Edits to a minibinder against a PhnB-like domain-containing protein from Staphylococcaceae

Target sequence: MTQLIPYLSFESAKEALAYYEDVFEATDVNRLPVGKEQAGQFGVDPEQAEEMTMHSEFKVAGHKLYAADRFGKAGDFNNSMTLSLNWDKSNAEDTAAMTELFNKVAAHDDTKVHMPIEEQFWGGVMGALDDKYGVHWMFNGN

Starting binder sequence: LLEYLKQAFMGPARLGDKEGQNKFFRAAIRLTKRQGDYDLAQRILKQFKRFAERNADENPNYIKWYQEAKEELAQ

This is the structural model for those sequences.
Amino acid sequence: MTQLIPYLSFESAKEALAYYEDVFEATDVNRLPVGKEQAGQFGVDPEQAEEMTMHSEFKVAGHKLYAADRFGKAGDFNNSMTLSLNWDKSNAEDTAAMTELFNKVAAHDDTKVHMPIEEQFWGGVMGALDDKYGVHWMFNGN
Amino acid sequence: LLEYLKQAFMGPARLGDKEGQNKFFRAAIRLTKRQGDYDLAQRILKQFKRFAERNADENPNYIKWYQEAKEELAQ
């Protein structure tokens, strides 16, 4: 079975994983740090190796994402991509859970809310926000 | 028509493009009126009102453009 998995890069994926766990209720968090023995190969002080992330994974609403450090490369999240969490609105438990998650994320000061989650003219439920790192999220229940 | 308008709205909405959303609402009300789907036009107008009121502090013209659309639909 073929999967599509977003691979995100951060200044500190260790810090980002803590944020996603706390704010997005991320689960199945697993992080592979730079080993002290590999620190030289990465141009990293051995004392800082554990803080650097070679690879990690986590799940948001049951969907897998990957994350790693940028290792000095410049970058930010731009308008090229939005992650859409989609569900069946007729499932009342899922609608309640996704609405609650959106509102929890939206309550954090670092969140930029573009659209509050609410019923739209087509009968679906939709909200849109940017997280602390500028990742674009759409919550879309139809 | 409904599915087309839903998809056309999601683009500007996902990034908070308020100018794009305003243009969408005005065009969508005209299109639904032209197609004779007045129930859908009224639902879109209701959402346009919500959008305009929510954003009036940033740009009071959203209220004026909402009122123009409301009047156009009534004709």

All structures and binding outcomes described here were predictions, with no experimental measurements behind them.

1. The first candidate carried K6N/R54Q. In the starting binder, which served as the reference, Lys6 of helix 1 lay against target Trp122 and hydrogen-bonded to Asn142, while Arg54 of helix 3 contacted target Pro116 and formed a salt bridge with Glu118. Our calculations indicated that the edits strongly disfavored complex formation. No reliable binding geometry emerged, perhaps because both positions had lost reach and positive charge.

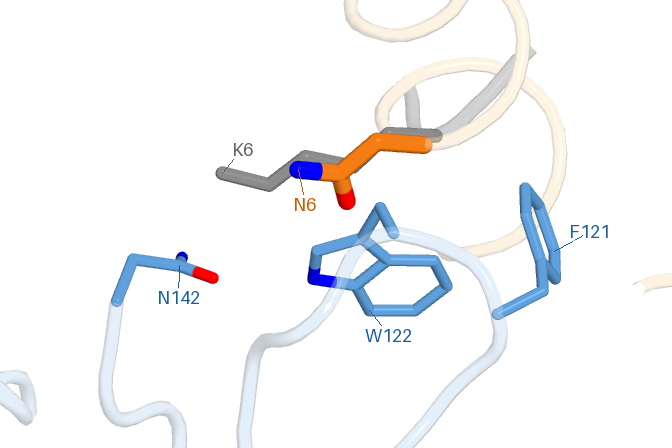
K6N near target Phe121, Trp122 and Asn142, with the old side chain gray, the new one orange and target residues blue. Throughout, dashed lines are the polar contacts of just the one model drawn; a bond that most other predictions lack is treated as absent in the text.

2. K6Q/A13L/L15R/F24V altered Lys6 and three nonpolar binder residues: Ala13 touched target Met115, the loop residue Leu15 touched target Asn79 and His136, and Phe24 of helix 2 touched target Phe121. Following these edits, predicted binding was reduced. The complex could not be modelled with confidence, and no single edit could be blamed.

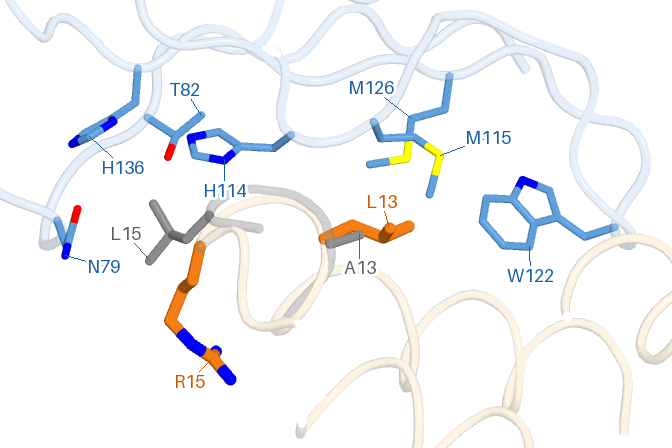
A13L and L15R with target residues including Asn79, Met115 and His136.

3. A13I/F24M/L40K/I44M changed Ala13, beside target Met115, and three binder residues around target Phe121. Phe24 and Ile44 rested against that ring, and Leu40 grazed it. Predicted binding was much weaker, with no dependable docked arrangement. Flexible methionines and a charged lysine may have made a poorer enclosure for the aromatic ring.

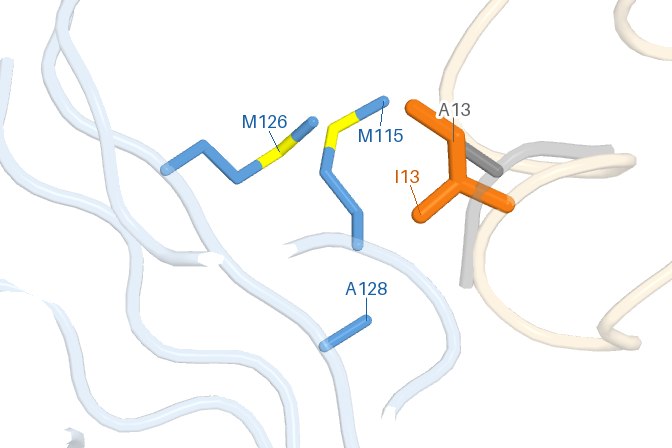
A13I near target Met115, Met126 and Ala128.

4. A13F/R50S enlarged the binder residue beside target Met115 and removed Arg50 of helix 3, which formed a salt bridge with target Glu118 and hydrogen-bonded to the Glu119 backbone. The calculations indicated that the pair was roughly neutral toward complex formation, so the reference stood. Phe13 made only marginal contact with Met115, while Ser50 hydrogen-bonded to Glu118, possibly compensating in part for the lost salt bridge.

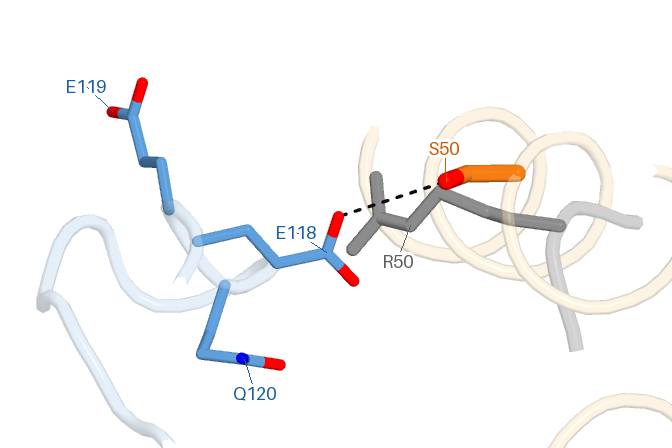
R50S near target Glu118, Glu119 and Gln120.

5. K6N/R43K shortened binder Lys6, beside target Trp122 and Asn142, and replaced Arg43 of helix 3, which hydrogen-bonded to the backbone of target Phe121. Following the edits, modelled binding was reduced. Asn6 kept the lysine's contacts, and binder Arg14 gained a hydrogen bond to the target Asn79 backbone. However, Lys43 scarcely reached Phe121, and binder Phe9 lost contact with it, suggesting a looser hold on that residue.

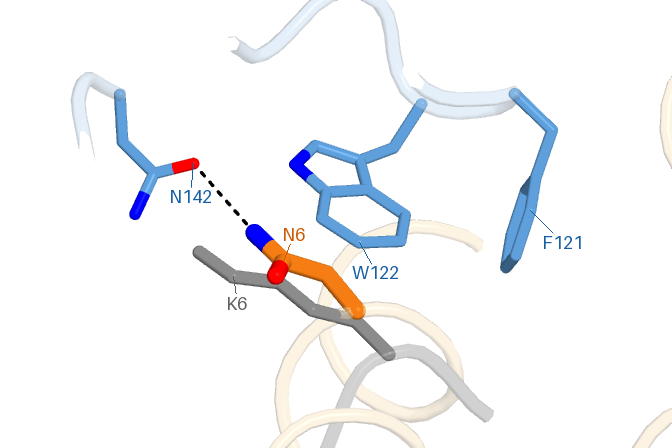
K6N near target Phe121, Trp122 and Asn142.

6. F9M/R14S edited helix 1 of the binder. Phe9 nestled among target Met115, Phe121, Trp122 and Met126, and Arg14 contacted and hydrogen-bonded to target Thr82. Binding was predicted to be weaker. Met9 retained only Trp122, Ser14 touched Thr82 without the hydrogen bond, and binder Leu15 lost target His136. A slender methionine probably could not span the nonpolar patch as the ring had.

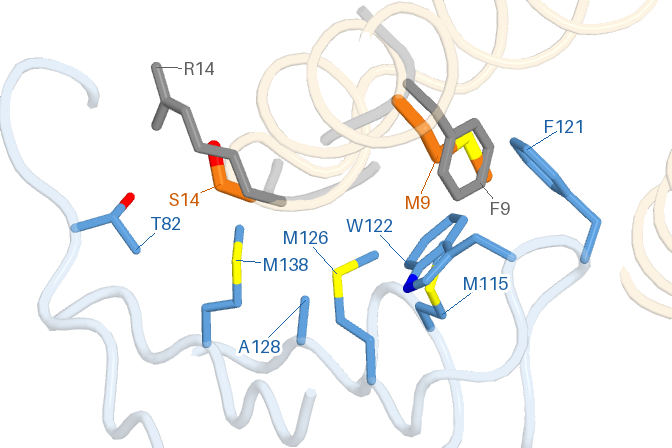
F9M and R14S with target residues including Thr82, Met115, Phe121, Trp122 and Met126.

7. Q47N/R54Y edited helix 3, where binder Gln47 lay against target Gln120 and hydrogen-bonded to it and to the Phe121 backbone, and Arg54 paired with target Glu118. Our calculations indicated that the edits disfavored complex formation. Asn47 touched Gln120 and Phe121 and bonded to the Glu119 and Phe121 backbones, while binder Arg50 lost its bond to Glu119. Tyr54 lay against target Val113 and Pro116 but could form no salt bridge, a plausible cause of the decline.

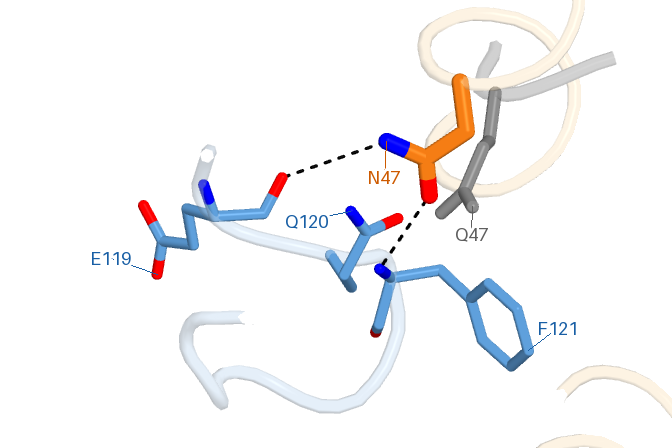
Q47N near target Glu119, Gln120 and Phe121.

8. Q7H/Q47N combined the same shortening of binder Gln47, beside target Gln120 and Phe121, with an edit at Gln7, a helix 1 residue without persistent target contact. Following these edits, predicted binding was enhanced, and the candidate became the reference. His7 likewise made no steady contact. Asn47 hydrogen-bonded to Gln120 and rested against Phe121, and binder Arg50 gained a bond to Gln120. The shorter amide may have helped, although its effect was not separated from that of His7.

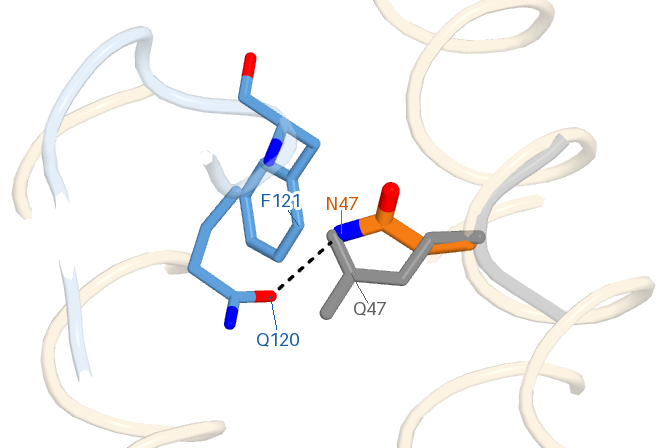
Q47N near target Gln120 and Phe121.

9. L2P/R50L replaced binder Leu2, which lay against target Phe121 and Trp122 at the start of helix 1, and Arg50, which engaged target Glu118, Glu119 and Gln120. Computed binding was weaker. Pro2 and Leu50 only brushed their neighbors on the target, although binder Asn47 picked up a bond to the Glu119 backbone. Proline probably covered the rings less well, and leucine, unlike the earlier serine, offered Glu118 no polar partner.

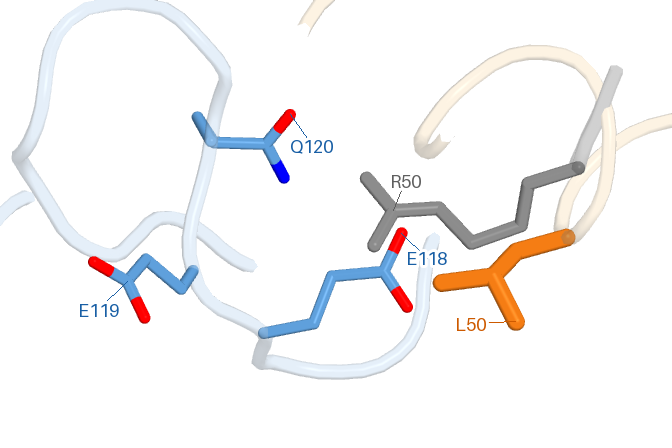
R50L near target Glu118, Glu119 and Gln120.

10. Y38L/N61D changed binder Tyr38 in helix 3 and Asn61 in helix 4, neither of which had lasting contact with the target. The calculations indicated that the edits were about neutral toward complex formation, and they were not kept. The new residues also made no steady contact, consistent with tolerant positions outside the interface.

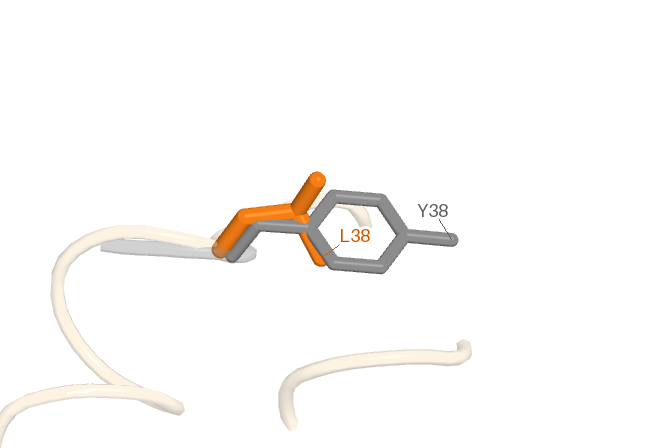
Y38L, with no target residue close enough to be drawn.

11. K6N/M10V edited binder Lys6, at target Trp122 and Asn142, and Met10, which lay against target Met126 and Met138. Following the edits, predicted binding was reduced. Val10 kept both methionine contacts and added Trp122, while Asn6 touched Trp122 but lacked the bond to Asn142. Asparagine had made that bond in candidate 5, so it may have been a less dependable partner than lysine. Valine's low helix propensity could also have contributed.

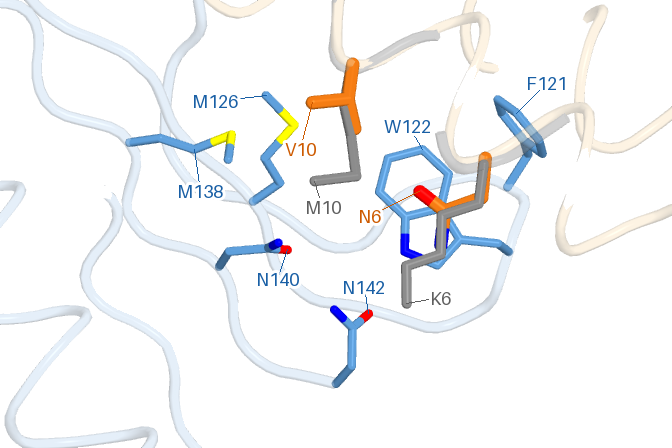
M10V and K6N with target residues including Trp122, Met126, Met138 and Asn142.

12. K6F/F9K exchanged two side chains in helix 1: Lys6, beside target Trp122 and Asn142, and Phe9, against target Met115, Phe121 and Trp122. Binding was predicted to be far weaker, and the binder could not be placed reliably. The exchange presumably pushed a charge into the nonpolar patch while removing the hydrogen-bond donor for Asn142.

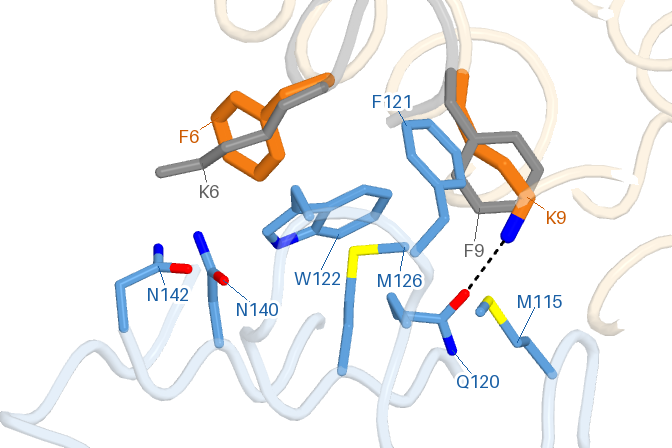
F9K and K6F with target residues including Met115, Phe121, Trp122 and Asn142.

13. R14L/R54I made two binder arginines aliphatic. Arg14 had hydrogen-bonded to target Thr82, and Arg54 had contacted target Pro116 and Glu118. Our calculations indicated that the edits strongly disfavored complex formation, leaving no trustworthy model of the complex. Neither new side chain could replace the polar interactions, which likely mattered more than added hydrophobicity.

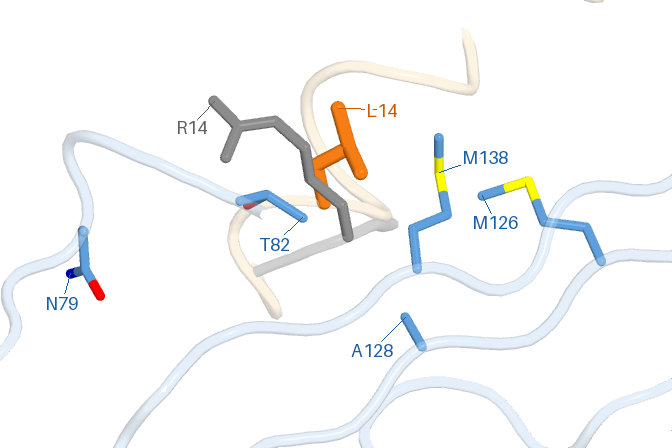
R14L with target residues including Asn79 and Thr82.

14. R14I/I44F replaced binder Arg14, the partner of target Thr82, and enlarged Ile44, which lay against target Phe121. Following these edits, predicted binding was greatly reduced, and the binding geometry was again uncertain. Isoleucine could not hydrogen-bond to Thr82 through its side chain, and Phe44 may have crowded the space occupied by Phe121.

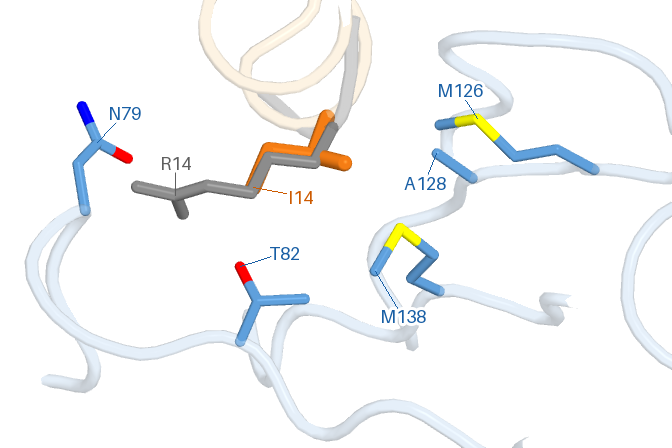
R14I with target residues including Asn79 and Thr82.

15. A8Q/G11E/Q42E/N47Q changed binder Ala8 and Gly11 in helix 1 and Gln42 in helix 3, all without steady target contact, and reverted Asn47, beside target Gln120 and Phe121. Predicted binding was stronger, and this candidate became the reference. Gln47 regained its original contacts, while Gln8, Glu11 and Glu42 made no lasting ones. Binder Arg14 gained a bond to the target Asn79 backbone, and Arg50 lost its bond to Gln120. These shifts did not clearly explain the gain; replacing glycine may have steadied helix 1.

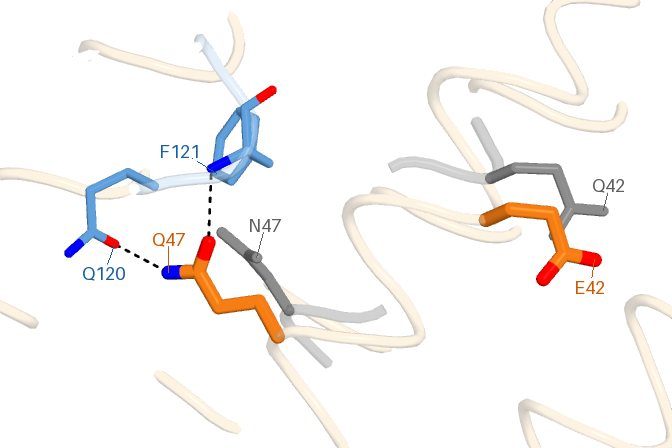
N47Q and Q42E with target Gln120 and Phe121.

16. P12K/Q47N replaced binder Pro12, a helix 1 residue without sustained target contact, and again shortened Gln47, next to target Gln120 and Phe121. The calculations indicated that the edits favored complex formation, and both were kept. Asn47 hydrogen-bonded to Gln120 and the Phe121 backbone and lay against Phe121. Lys12 made no steady contact, but binder Met10 gained contact with target Trp122, and the Leu15 backbone bonded to target His114. Removing proline may have let the helix settle better against the target.

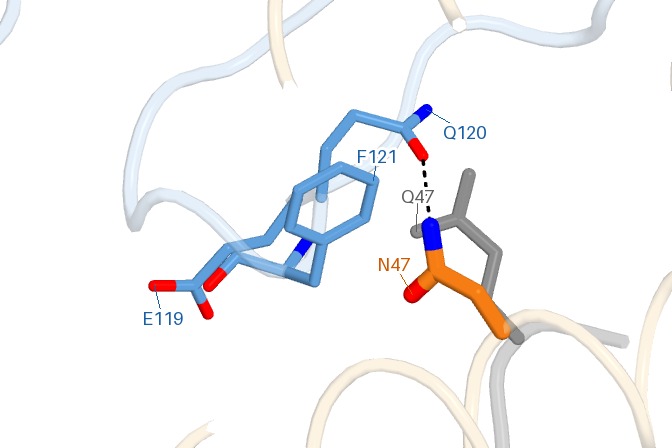
Q47N near target Glu119, Gln120 and Phe121.

Candidate 16 was the best design overall, differing from the start by Q7H/A8Q/G11E/P12K/Q42E/Q47N. Its interface was modelled with confidence, and its predicted binding was far stronger than that of the starting binder.

Final binder sequence: LLEYLKHQFMEKARLGDKEGQNKFFRAAIRLTKRQGDYDLAERILKNFKRFAERNADENPNYIKWYQEAKEELAQ

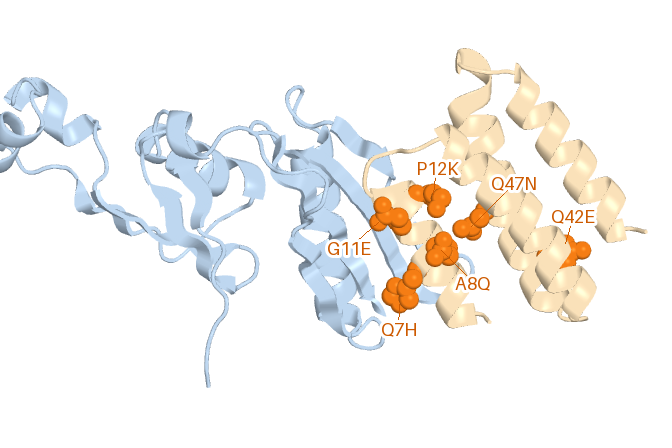
The final complex, with the target pale blue, the binder pale orange and side chains that differ from the start as orange spheres.

Because edits always came in groups, preferences at single positions remained inferences. The predictions favored a nonpolar enclosure for target Phe121 and Trp122, built from binder Leu2, Leu5, Phe9, Phe24 and Ile44, with an aromatic ring at position 9 also reaching target Met115. Binder Met10 and Ala13 covered target Met138 and Met126, and Leu15 lay against target Asn79 and His136.

Around this core, the predictions favored long, basic binder side chains: Lys6 for target Trp122 and Asn142, Arg14 for Thr82 and the Asn79 backbone, Arg43 for the Phe121 backbone, and Arg54 for Glu118. Position 50 appeared to need a polar partner for Glu118, either arginine or possibly serine. Position 47 suited an amide facing target Gln120, with both asparagine and glutamine appearing in improved candidates.

Every candidate that replaced Lys6, Phe9, Arg14, Phe24, Ile44 or Arg54 fared worse, so the predictions argued against putting charge into the core, reshaping the enclosure or trading polar partners for hydrophobic residues. They favored preserving those contacts and editing positions outside the interface, including replacing the glycine and proline within helix 1.